A tryptophan sits in a loop of the target, a tail protein, where its broad ring offers a flat surface to lean on and an NH group for hydrogen bonding. The rest of the site consists of nearby loop residues and one face of a helix. The binder is a nanobody, a single antibody domain with three variable loops (CDR1, CDR2 and CDR3) on a framework. All structures here are computed, so read every effect on binding as a prediction and not a measurement.

Target sequence: MINYDFGDAAKALQVRLATFITDNAIDIPVKWYGGSGKFTTPDNSAWMRDTITVLDEIQDPCRWKRTEGFYTIDLFYPDDSGINSMYDTAKQLRVLFENQVFANVKCMNVENNPLPDEKPWLRLQLNINFYTEGM

Starting nanobody: QVQLQESGGGLVQAGGSLRLSCAASGSISSIDYGGWYRQAPGKEREFVAAIIWNGYTGYADSVKGRFTISRDNAKNTVYLQMNSLKPEDTAVYYCAVRLGDPYGRSYWGQGTQVTVSS

A model of the two together, with the target as the first chain:
């Protein structure tokens, strides 16, 4: 566990999102952080993008390491009919992550950031505060 | 078209082992997600294990240390090795596969019965 790091947290967060959308038959493609770069945005349907950001890394004398950051999910929905569906998806993702613990990742609060749209898409960003601990 | 063929289920004594296979065929470009789920009679379907495109795996707490998910990209097949089986593992096991295409489509197997006798 001495090598637990940012990449391990990203993988755990991504497995959780991927499992959820598959389990619930959510046909919304994801541009995965760290993916191959072969993502093609859909023409007239929703998509999402994830990003992970490290804020702080804290080590104590016993080789225990704590990393804090955000797992960011941008939701993109068609601007003519997507706003209710976008907020419904955001609600589901909040339930999935907020105050949940899995692998060595603890997710804390989730913040909704209604950032400027990226035409022709409505955009809503979720920021999932998390930390991970290991030795 | 994509078809999933599940195999490897059956009857086994407690403490025994089974290996489930989920072979994907048809127009397969890549597999972004392979997962196993199970549903016991009268209960909701529950997550068992998953493996994603970058090789990372996740497991339900109830199976951690006993079950191992893996994949063989050459065969487009996802495996679930189940060791130290308990009667509580008795369920219909379903495979789910999500392809790396721009439509985010996932596919489900019809299920394979696993029965663990005490």
């Amino acid at each position: 566990m001495i090598n637990y790091d940012f990449g391990d947290a990203a993988k755990a967060l991504q497995v959780r999102l991927a499992t959820f959308i598959t389990d619930n038959a959510i046909d919304i493609p994801v541009k995965w952080y760290g993916g191959s770069g072969k993502f093609t945005t859909p023409d007239n349907s929703a998509w999402m993008r994830d990003t992970i950001t490290v804020l702080d890394e804290i080590q104590d004398p016993c080789r225990w390491k704590r990393t804090e950051g955000f797992y960011t999910i941008d939701l993109f929905y068609p601007d003519d009919s997507g706003i209710n569906s976008m907020y419904d998806t955001a609600k589901q993702l909040r339930v999935l992550f907020e105050n949940q613990v899995f692998a060595n990742v603890k997710c804390m609060n989730v913040e909704n950031n209604p950032l400027p749209d990226e035409k022709p898409w409505l955009r809503l960003q979720l920021n999932i505060n998390f930390y991970t601990e290991g030795m | 078209q994509v078809q999933l063929q599940e195999s490897g289920g059956g009857l086994v004594q407690a403490g025994g082992s089974l290996r489930l296979s989920c072979a994907a065929s048809g127009s397969i470009s890549s597999i972004d997600y392979g997962g196993w789920y199970r549903q016991a009679p009268g209960k909701e379907r529950e997550f068992v294990a998953a493996i994603i495109w970058n090789g990372y795996t996740g497991y339900a707490d109830s199976v951690k240390g006993r079950f191992t998910i893996s994949r063989d990209n050459a065969k487009n097949t996802v495996y679930l090795q189940m060791n130290s089986l308990k009667p509580e593992d008795t369920a219909v096991y379903y495979c789910a596969v999500r392809l790396g295409d721009p439509y985010g489509r996932s596919y489900w197997g019809q299920g394979t019965q696993v029965t663990v006798s005490s």

Residues are numbered sequentially along each chain, with no antibody numbering scheme. The starting nanobody is the first running best.

## Mutant 1: Asp32Glu

Is there any binding penalty from Asp32Glu in CDR1?

Result: None; the prediction is a bonus. The binder's Asp32 only grazes the target's Trp32, whereas glutamate rests against the ring and forms a hydrogen bond with it. The extra methylene probably gives the same negative charge the reach it needs. In CDR3, Ser106 also gains backbone and side-chain hydrogen bonds to target Asp27. This mutant becomes the running best.

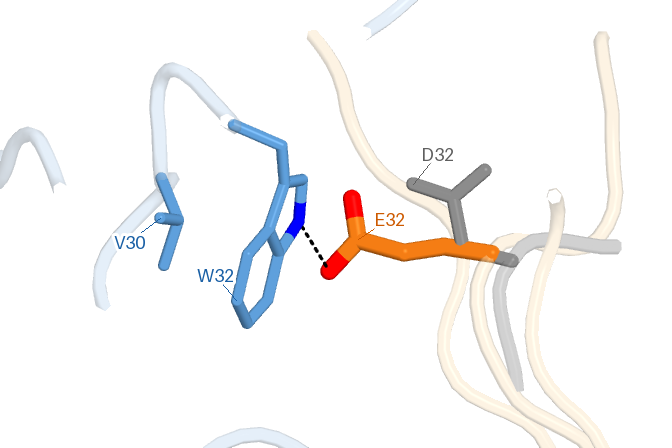
Asp32Glu beside target Val30 and Trp32, with the old side chain gray, the new one orange and the target's residues blue. These views use one predicted model apiece and draw its polar contacts as dashes; the discussion ignores those that don't recur across predictions.

## Mutant 2: Arg98Leu and Ser106Thr

Is the mutant with Arg98Leu and Ser106Thr, both in CDR3, a weaker or stronger partner for the target?

Result: Far weaker, the prediction suggests. In the running best, Arg98 lies against target Ile21 and hydrogen-bonds to the backbone of Ile26 and Ile28, while the binder's Ser106 engages target Asp27. Leucine has no polar tip, and threonine adds a methyl beside the hydroxyl. The mutant has no reliable modelled placement, and the blame cannot be divided between the edits. Both are dropped.

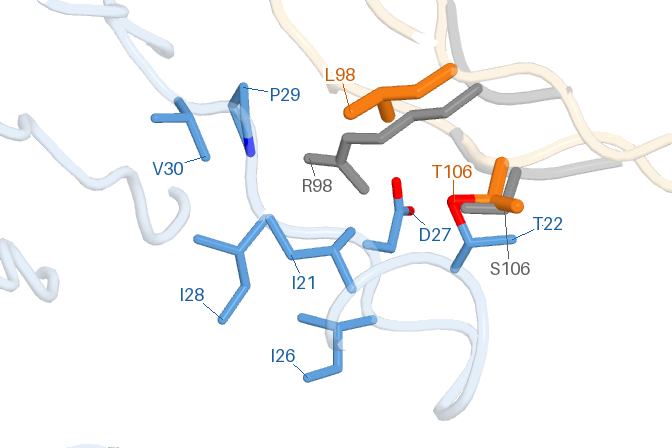
Arg98Leu and Ser106Thr with target Ile21, Thr22 and the stretch from Ile26 to Val30.

## Mutant 3: Pro102Gly

Does the Pro102Gly mutant bind the target more tightly than the running best?

Result: Yes, it is predicted to bind more tightly. Proline and glycine at this CDR3 position both merely brush target Pro29, and the binder's Ser106 even loses its side-chain hydrogen bond to target Asp27. The contacts do not explain the gain, though removing proline's rigid ring may let the loop settle more comfortably. The edit is carried forward.

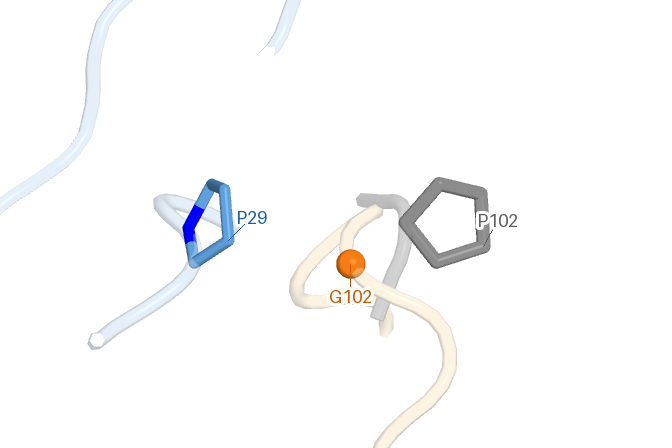
Pro102Gly next to target Pro29.

## Mutant 4: Tyr33His

Does Tyr33His in CDR1 bring any binding penalty?

Result: Yes, a large predicted penalty. Tyr33 covers Ala18, Thr19 and Thr22 on the target helix and hydrogen-bonds to Thr19. Histidine keeps all of this and adds a hydrogen bond to Thr22. Elsewhere, the binder's Trp53 trades contact with target Gln14 for Gly34, and its Trp108 leaves target Thr22. These shifts hardly account for so large a loss, but a smaller, more polar ring may cover the helix less well. Tyrosine stays.

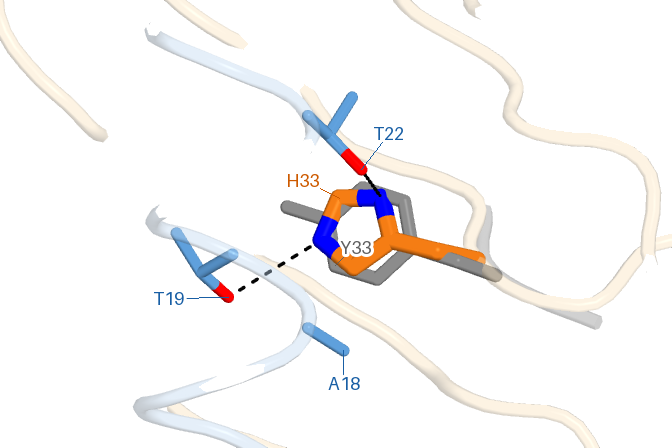
Tyr33His against target Ala18, Thr19 and Thr22.

## Mutant 5: Tyr56Gly and Tyr103Arg

Do Tyr56Gly in CDR2 and Tyr103Arg in CDR3 make a weaker or stronger partner?

Result: Stronger, by prediction. Tyr56 rests on target Lys11, while glycine only skims Lys11 and Val15. Position 103 stays marginal, with tyrosine near target Asp27 and Pro29 and arginine near Pro29 alone.

The gains appear elsewhere. The binder's Asn54 now lies against target Lys11 and hydrogen-bonds to Gln14, and framework Tyr37 bonds to the backbone of target Thr19. Removing a bulky ring may let the binder sit closer to the helix, but neither edit is tested alone. Both enter the running best.

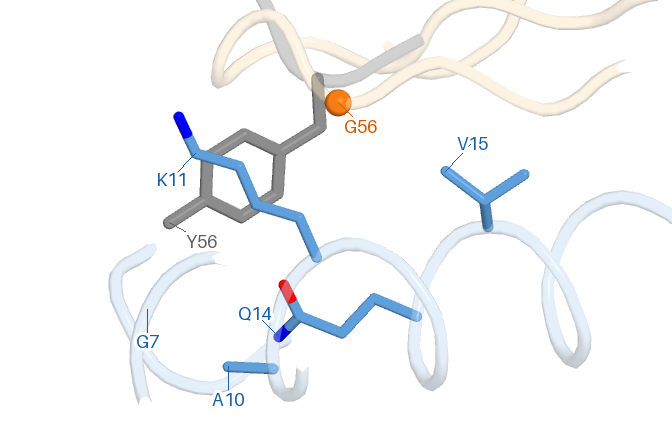
Tyr56Gly near target Lys11, Gln14 and Val15.

## Mutant 6: Arg98Lys

Does the Arg98Lys mutant bind more tightly than the running best?

Result: No; predicted binding is weaker. Lysine keeps the positive charge, lies along target Ile21 and Thr22, and forms a salt bridge with Asp27. It gives up arginine's hydrogen bonds to the backbone of Ile26 and Ile28, however. The binder's Tyr37 also loses its bond to target Thr19, and its Trp108 loses contact with Thr22. Arginine's broad, flat tip can span backbone carbonyls, and charge alone seems a poor substitute. Arginine stays.

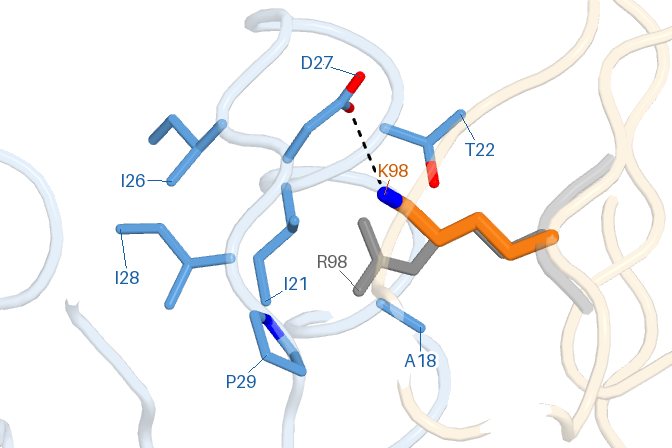
Arg98Lys among target Ile21, Thr22, Ile26, Asp27 and Ile28.

## Mutant 7: Glu32Tyr and Arg98Tyr

Is there any binding penalty from pairing Glu32Tyr with Arg98Tyr?

Result: Yes, and it is computed to be large. Glu32 by now hydrogen-bonds to target Trp32 and Ser36. Tyrosine there still leans on Trp32 but bonds only to the backbone of Ser36. Tyr98 has none of arginine's hold on Ile21, Ile26 and Ile28, and just grazes target Thr22, Pro29, Val30 and Trp32. The binder's Ser106 and Tyr37 also lose their hydrogen bonds to target Asp27 and Thr19, respectively. Either edit could contribute, and neither is kept.

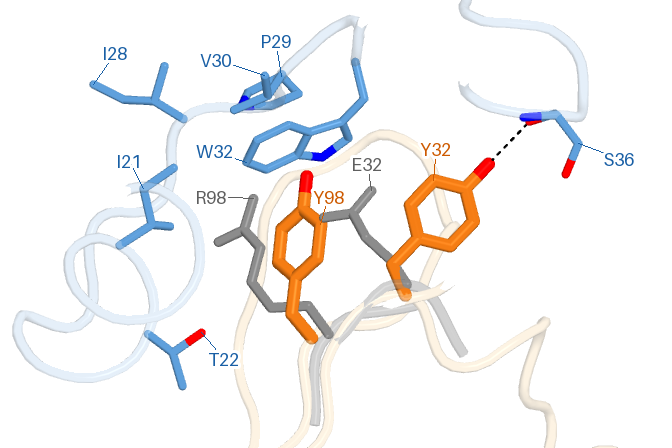
Glu32Tyr and Arg98Tyr with target Ile21, Thr22, Pro29, Val30, Trp32 and Ser36.

## Mutant 8: Arg105Ile

Is the Arg105Ile mutant a weaker or stronger partner for the target?

Result: Much weaker, according to the prediction. Arg105 in CDR3 makes only glancing contact with target Asp27, yet with isoleucine no dependable bound arrangement emerges. So light a contact does not explain the loss. Arginine may supply a helpful charge near the aspartate, or branched isoleucine may distort the loop. The edit is dropped.

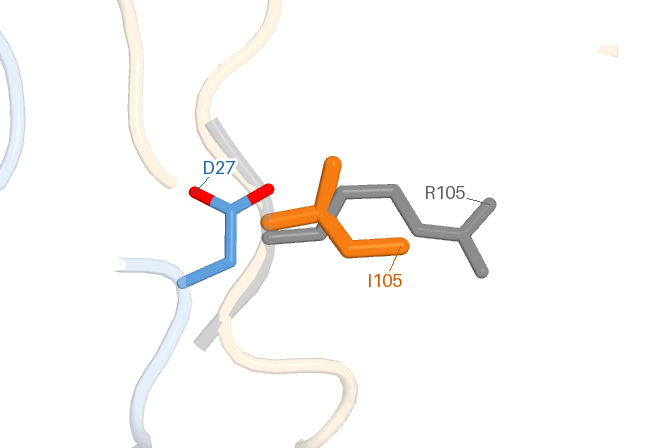
Arg105Ile near target Asp27, with the mutant laid onto the earlier design's pose.

## Mutant 9: Ser30Asn and Arg98Tyr

With Ser30Asn and Arg98Tyr, does the nanobody bind more tightly than the running best?

Result: No; binding is expected to be weaker. Ser30 in CDR1 brushes target Ser36, and asparagine finds no lasting contact. This time Tyr98 lies against target Ile21 and hydrogen-bonds to the backbone of Ile28, but not Ile26. The binder's Tyr37 again loses its bond to target Thr19. Imitating part of arginine's role may be why the loss is milder than in mutant 7, although the accompanying edits differ too. The running best is unchanged.

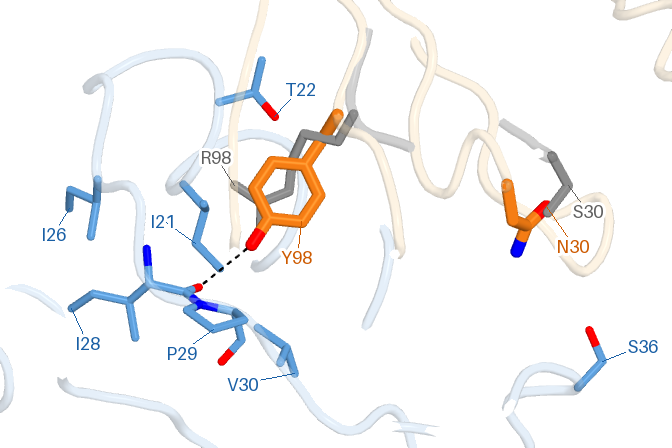
Ser30Asn and Arg98Tyr with target Ile21, Ile26, Ile28 and Ser36.

## Mutant 10: Gly104Ser

Does Gly104Ser in CDR3 carry any binding penalty?

Result: Yes, a penalty is predicted. Gly104 skims the target loop from Ile26 to Pro29, and serine makes firmer contact with Pro29. In exchange, the binder loses the Ser106 side-chain bond to target Asp27, the Tyr37 bond to Thr19 and the Trp108 contact with Thr22. Even a small side chain may nudge the binder out of position here. Glycine stays.

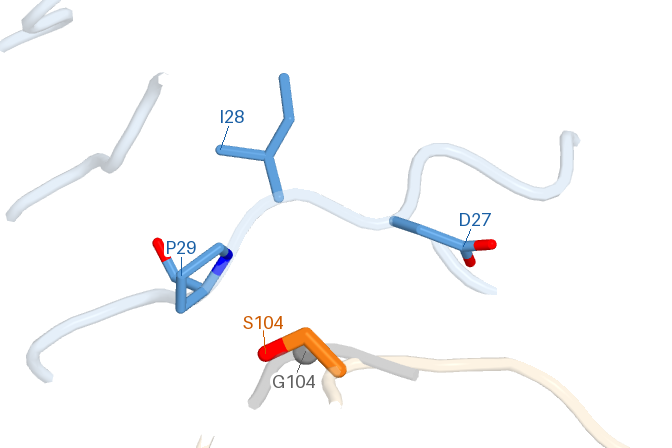
Gly104Ser beside target Asp27, Ile28 and Pro29.

## Mutant 11: Arg98Asn

Does Arg98Asn make the nanobody a weaker or stronger partner?

Result: Far weaker, in the computed comparison. The mutant has no trustworthy position on the target. Asparagine can donate hydrogen bonds, but it is uncharged and probably too short to cross target Ile21 and reach the backbone of Ile26 and Ile28 as arginine does. The edit is discarded.

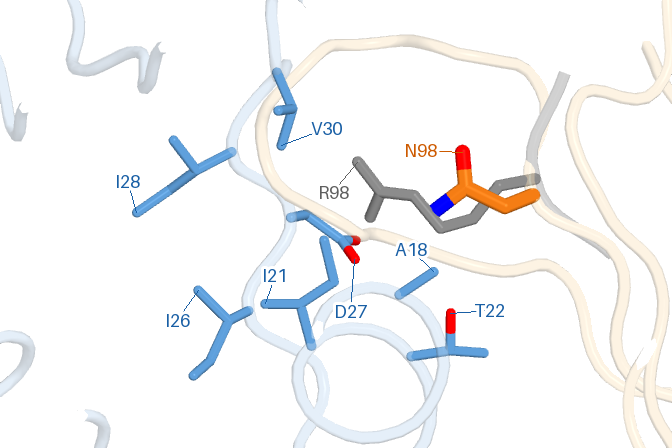
Arg98Asn near target Ile21, Ile26 and Ile28, with the mutant superimposed on the earlier design's pose.

## Mutant 12: Tyr33Asp and Gly56Asp

Does the mutant with Tyr33Asp and Gly56Asp bind more tightly than the running best?

Result: No; predicted binding is much weaker, and no convincing complex emerges. Tyr33Asp replaces the ring covering target Ala18, Thr19 and Thr22 with a short, charged group that is costly to bury. Gly56Asp adds another charge where glycine skims target Lys11 and Val15. The lost ring is a plausible cause, but the pair cannot prove it. Neither edit is kept.

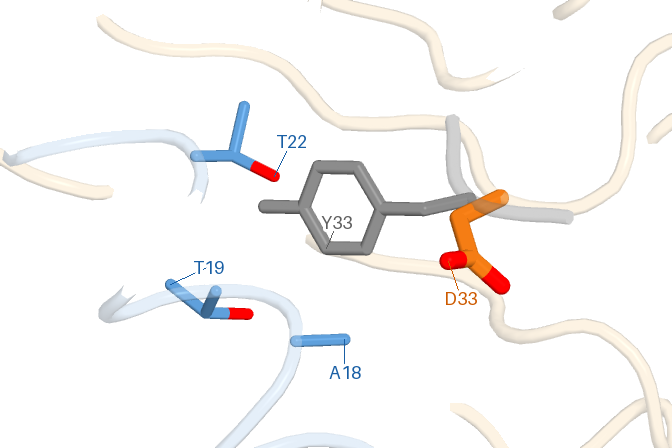
Tyr33Asp at target Ala18, Thr19 and Thr22, with the mutant laid onto the earlier design's pose.

## Mutant 13: Tyr33Trp and Asn54Leu

Is there any binding penalty from Tyr33Trp together with Asn54Leu?

Result: Yes, the modelled penalty is large. Tryptophan keeps tyrosine's contacts on the helix, including the hydrogen bond to target Thr19. Leu54 in CDR2 still touches target Lys11 and bonds to it through its own backbone, but lacks asparagine's hydrogen bond to Gln14.

The binder's Glu32 gains contact with target Ser36, while its Ile52 leaves Gln14, its Tyr37 loses the bond to Thr19, and its Ser106 loses the backbone bond to Asp27. The larger ring, the missing amide or both may unsettle the fit. Both edits are dropped.

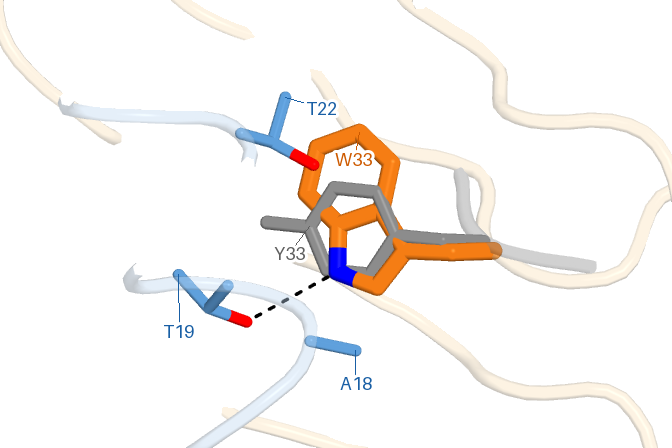
Tyr33Trp against target Ala18, Thr19 and Thr22.

## Mutant 14: Arg98Gly

Is the Arg98Gly mutant a weaker or stronger partner for the target?

Result: Far weaker, the model indicates, with no reliable placement. Glycine has no side chain to cover target Ile21 or bond to the backbone of Ile26 and Ile28. As with the other replacements here, the likely problem is the loss of arginine's combination of length and hydrogen-bond donors. Arginine stays.

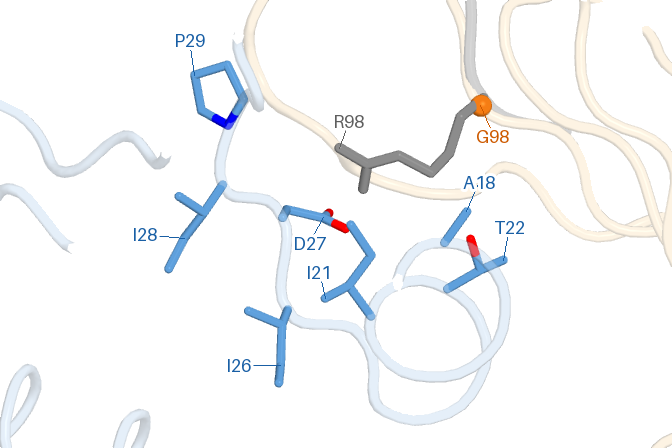
Arg98Gly near target Ile21, Ile26 and Ile28, with the mutant overlaid on the earlier design's pose.

## Mutant 15: Ile52Gln

Does the Ile52Gln mutant bind more tightly than the running best?

Result: No; predicted binding is far weaker. Ile52 in CDR2 nestles against Gln14 and Val15 on the target helix, and with glutamine the binder finds no dependable position. A flexible, polar side chain is probably a poor match for valine's nonpolar surface. Isoleucine stays.

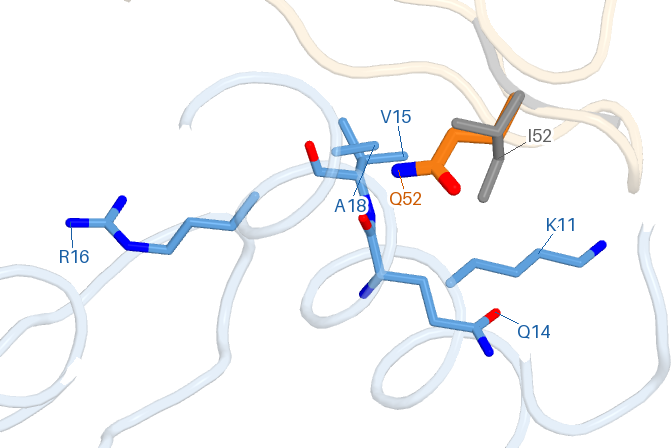
Ile52Gln near target Gln14 and Val15, with the mutant laid onto the earlier design's pose.

## What the target asks of a binder

The best design overall is mutant 5, which carries Asp32Glu, Tyr56Gly, Pro102Gly and Tyr103Arg. It is predicted to bind far better than the starting nanobody, and its interface is modelled with confidence.

Final nanobody: QVQLQESGGGLVQAGGSLRLSCAASGSISSIEYGGWYRQAPGKEREFVAAIIWNGGTGYADSVKGRFTISRDNAKNTVYLQMNSLKPEDTAVYYCAVRLGDGRGRSYWGQGTQVTVSS

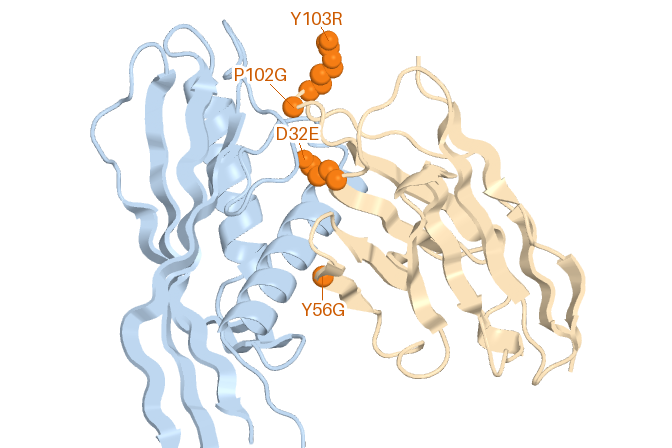
The whole final complex, with the target pale blue, the binder pale orange and the side chains that differ from the start shown as orange spheres.

Along the target helix, the predictions favor tyrosine at binder position 33, covering Ala18, Thr19 and Thr22, and nonpolar isoleucine at 52, against Gln14 and Val15. Asn54 adds a hydrogen bond to target Gln14. The framework also contributes, though no edit tests it: Tyr37 and Phe47 meet target Thr19, Trp108 meets Thr22, and Arg45 forms a salt bridge with Asp23.

At the target loops, they favor arginine at binder position 98, long enough to cross Ile21 and bond to the backbone of Ile26 and Ile28. They prefer glutamate at 32 for reaching the target's Trp32, which the binder's Trp53 also touches, while Ser106 engages target Asp27. CDR3 fares best with glycine at 102 and 104 and arginine at 105. Gly56 and Arg103 are supported only as a pair.

The predictions argue against replacing the binder's Arg98 or Tyr33, even with similar residues, and against glutamine at 52, serine at 104 or isoleucine at 105. They also caution against judging an edit by the contact it adds, since a new hydrogen bond or salt bridge can come with a poorer fit across the rest of the interface.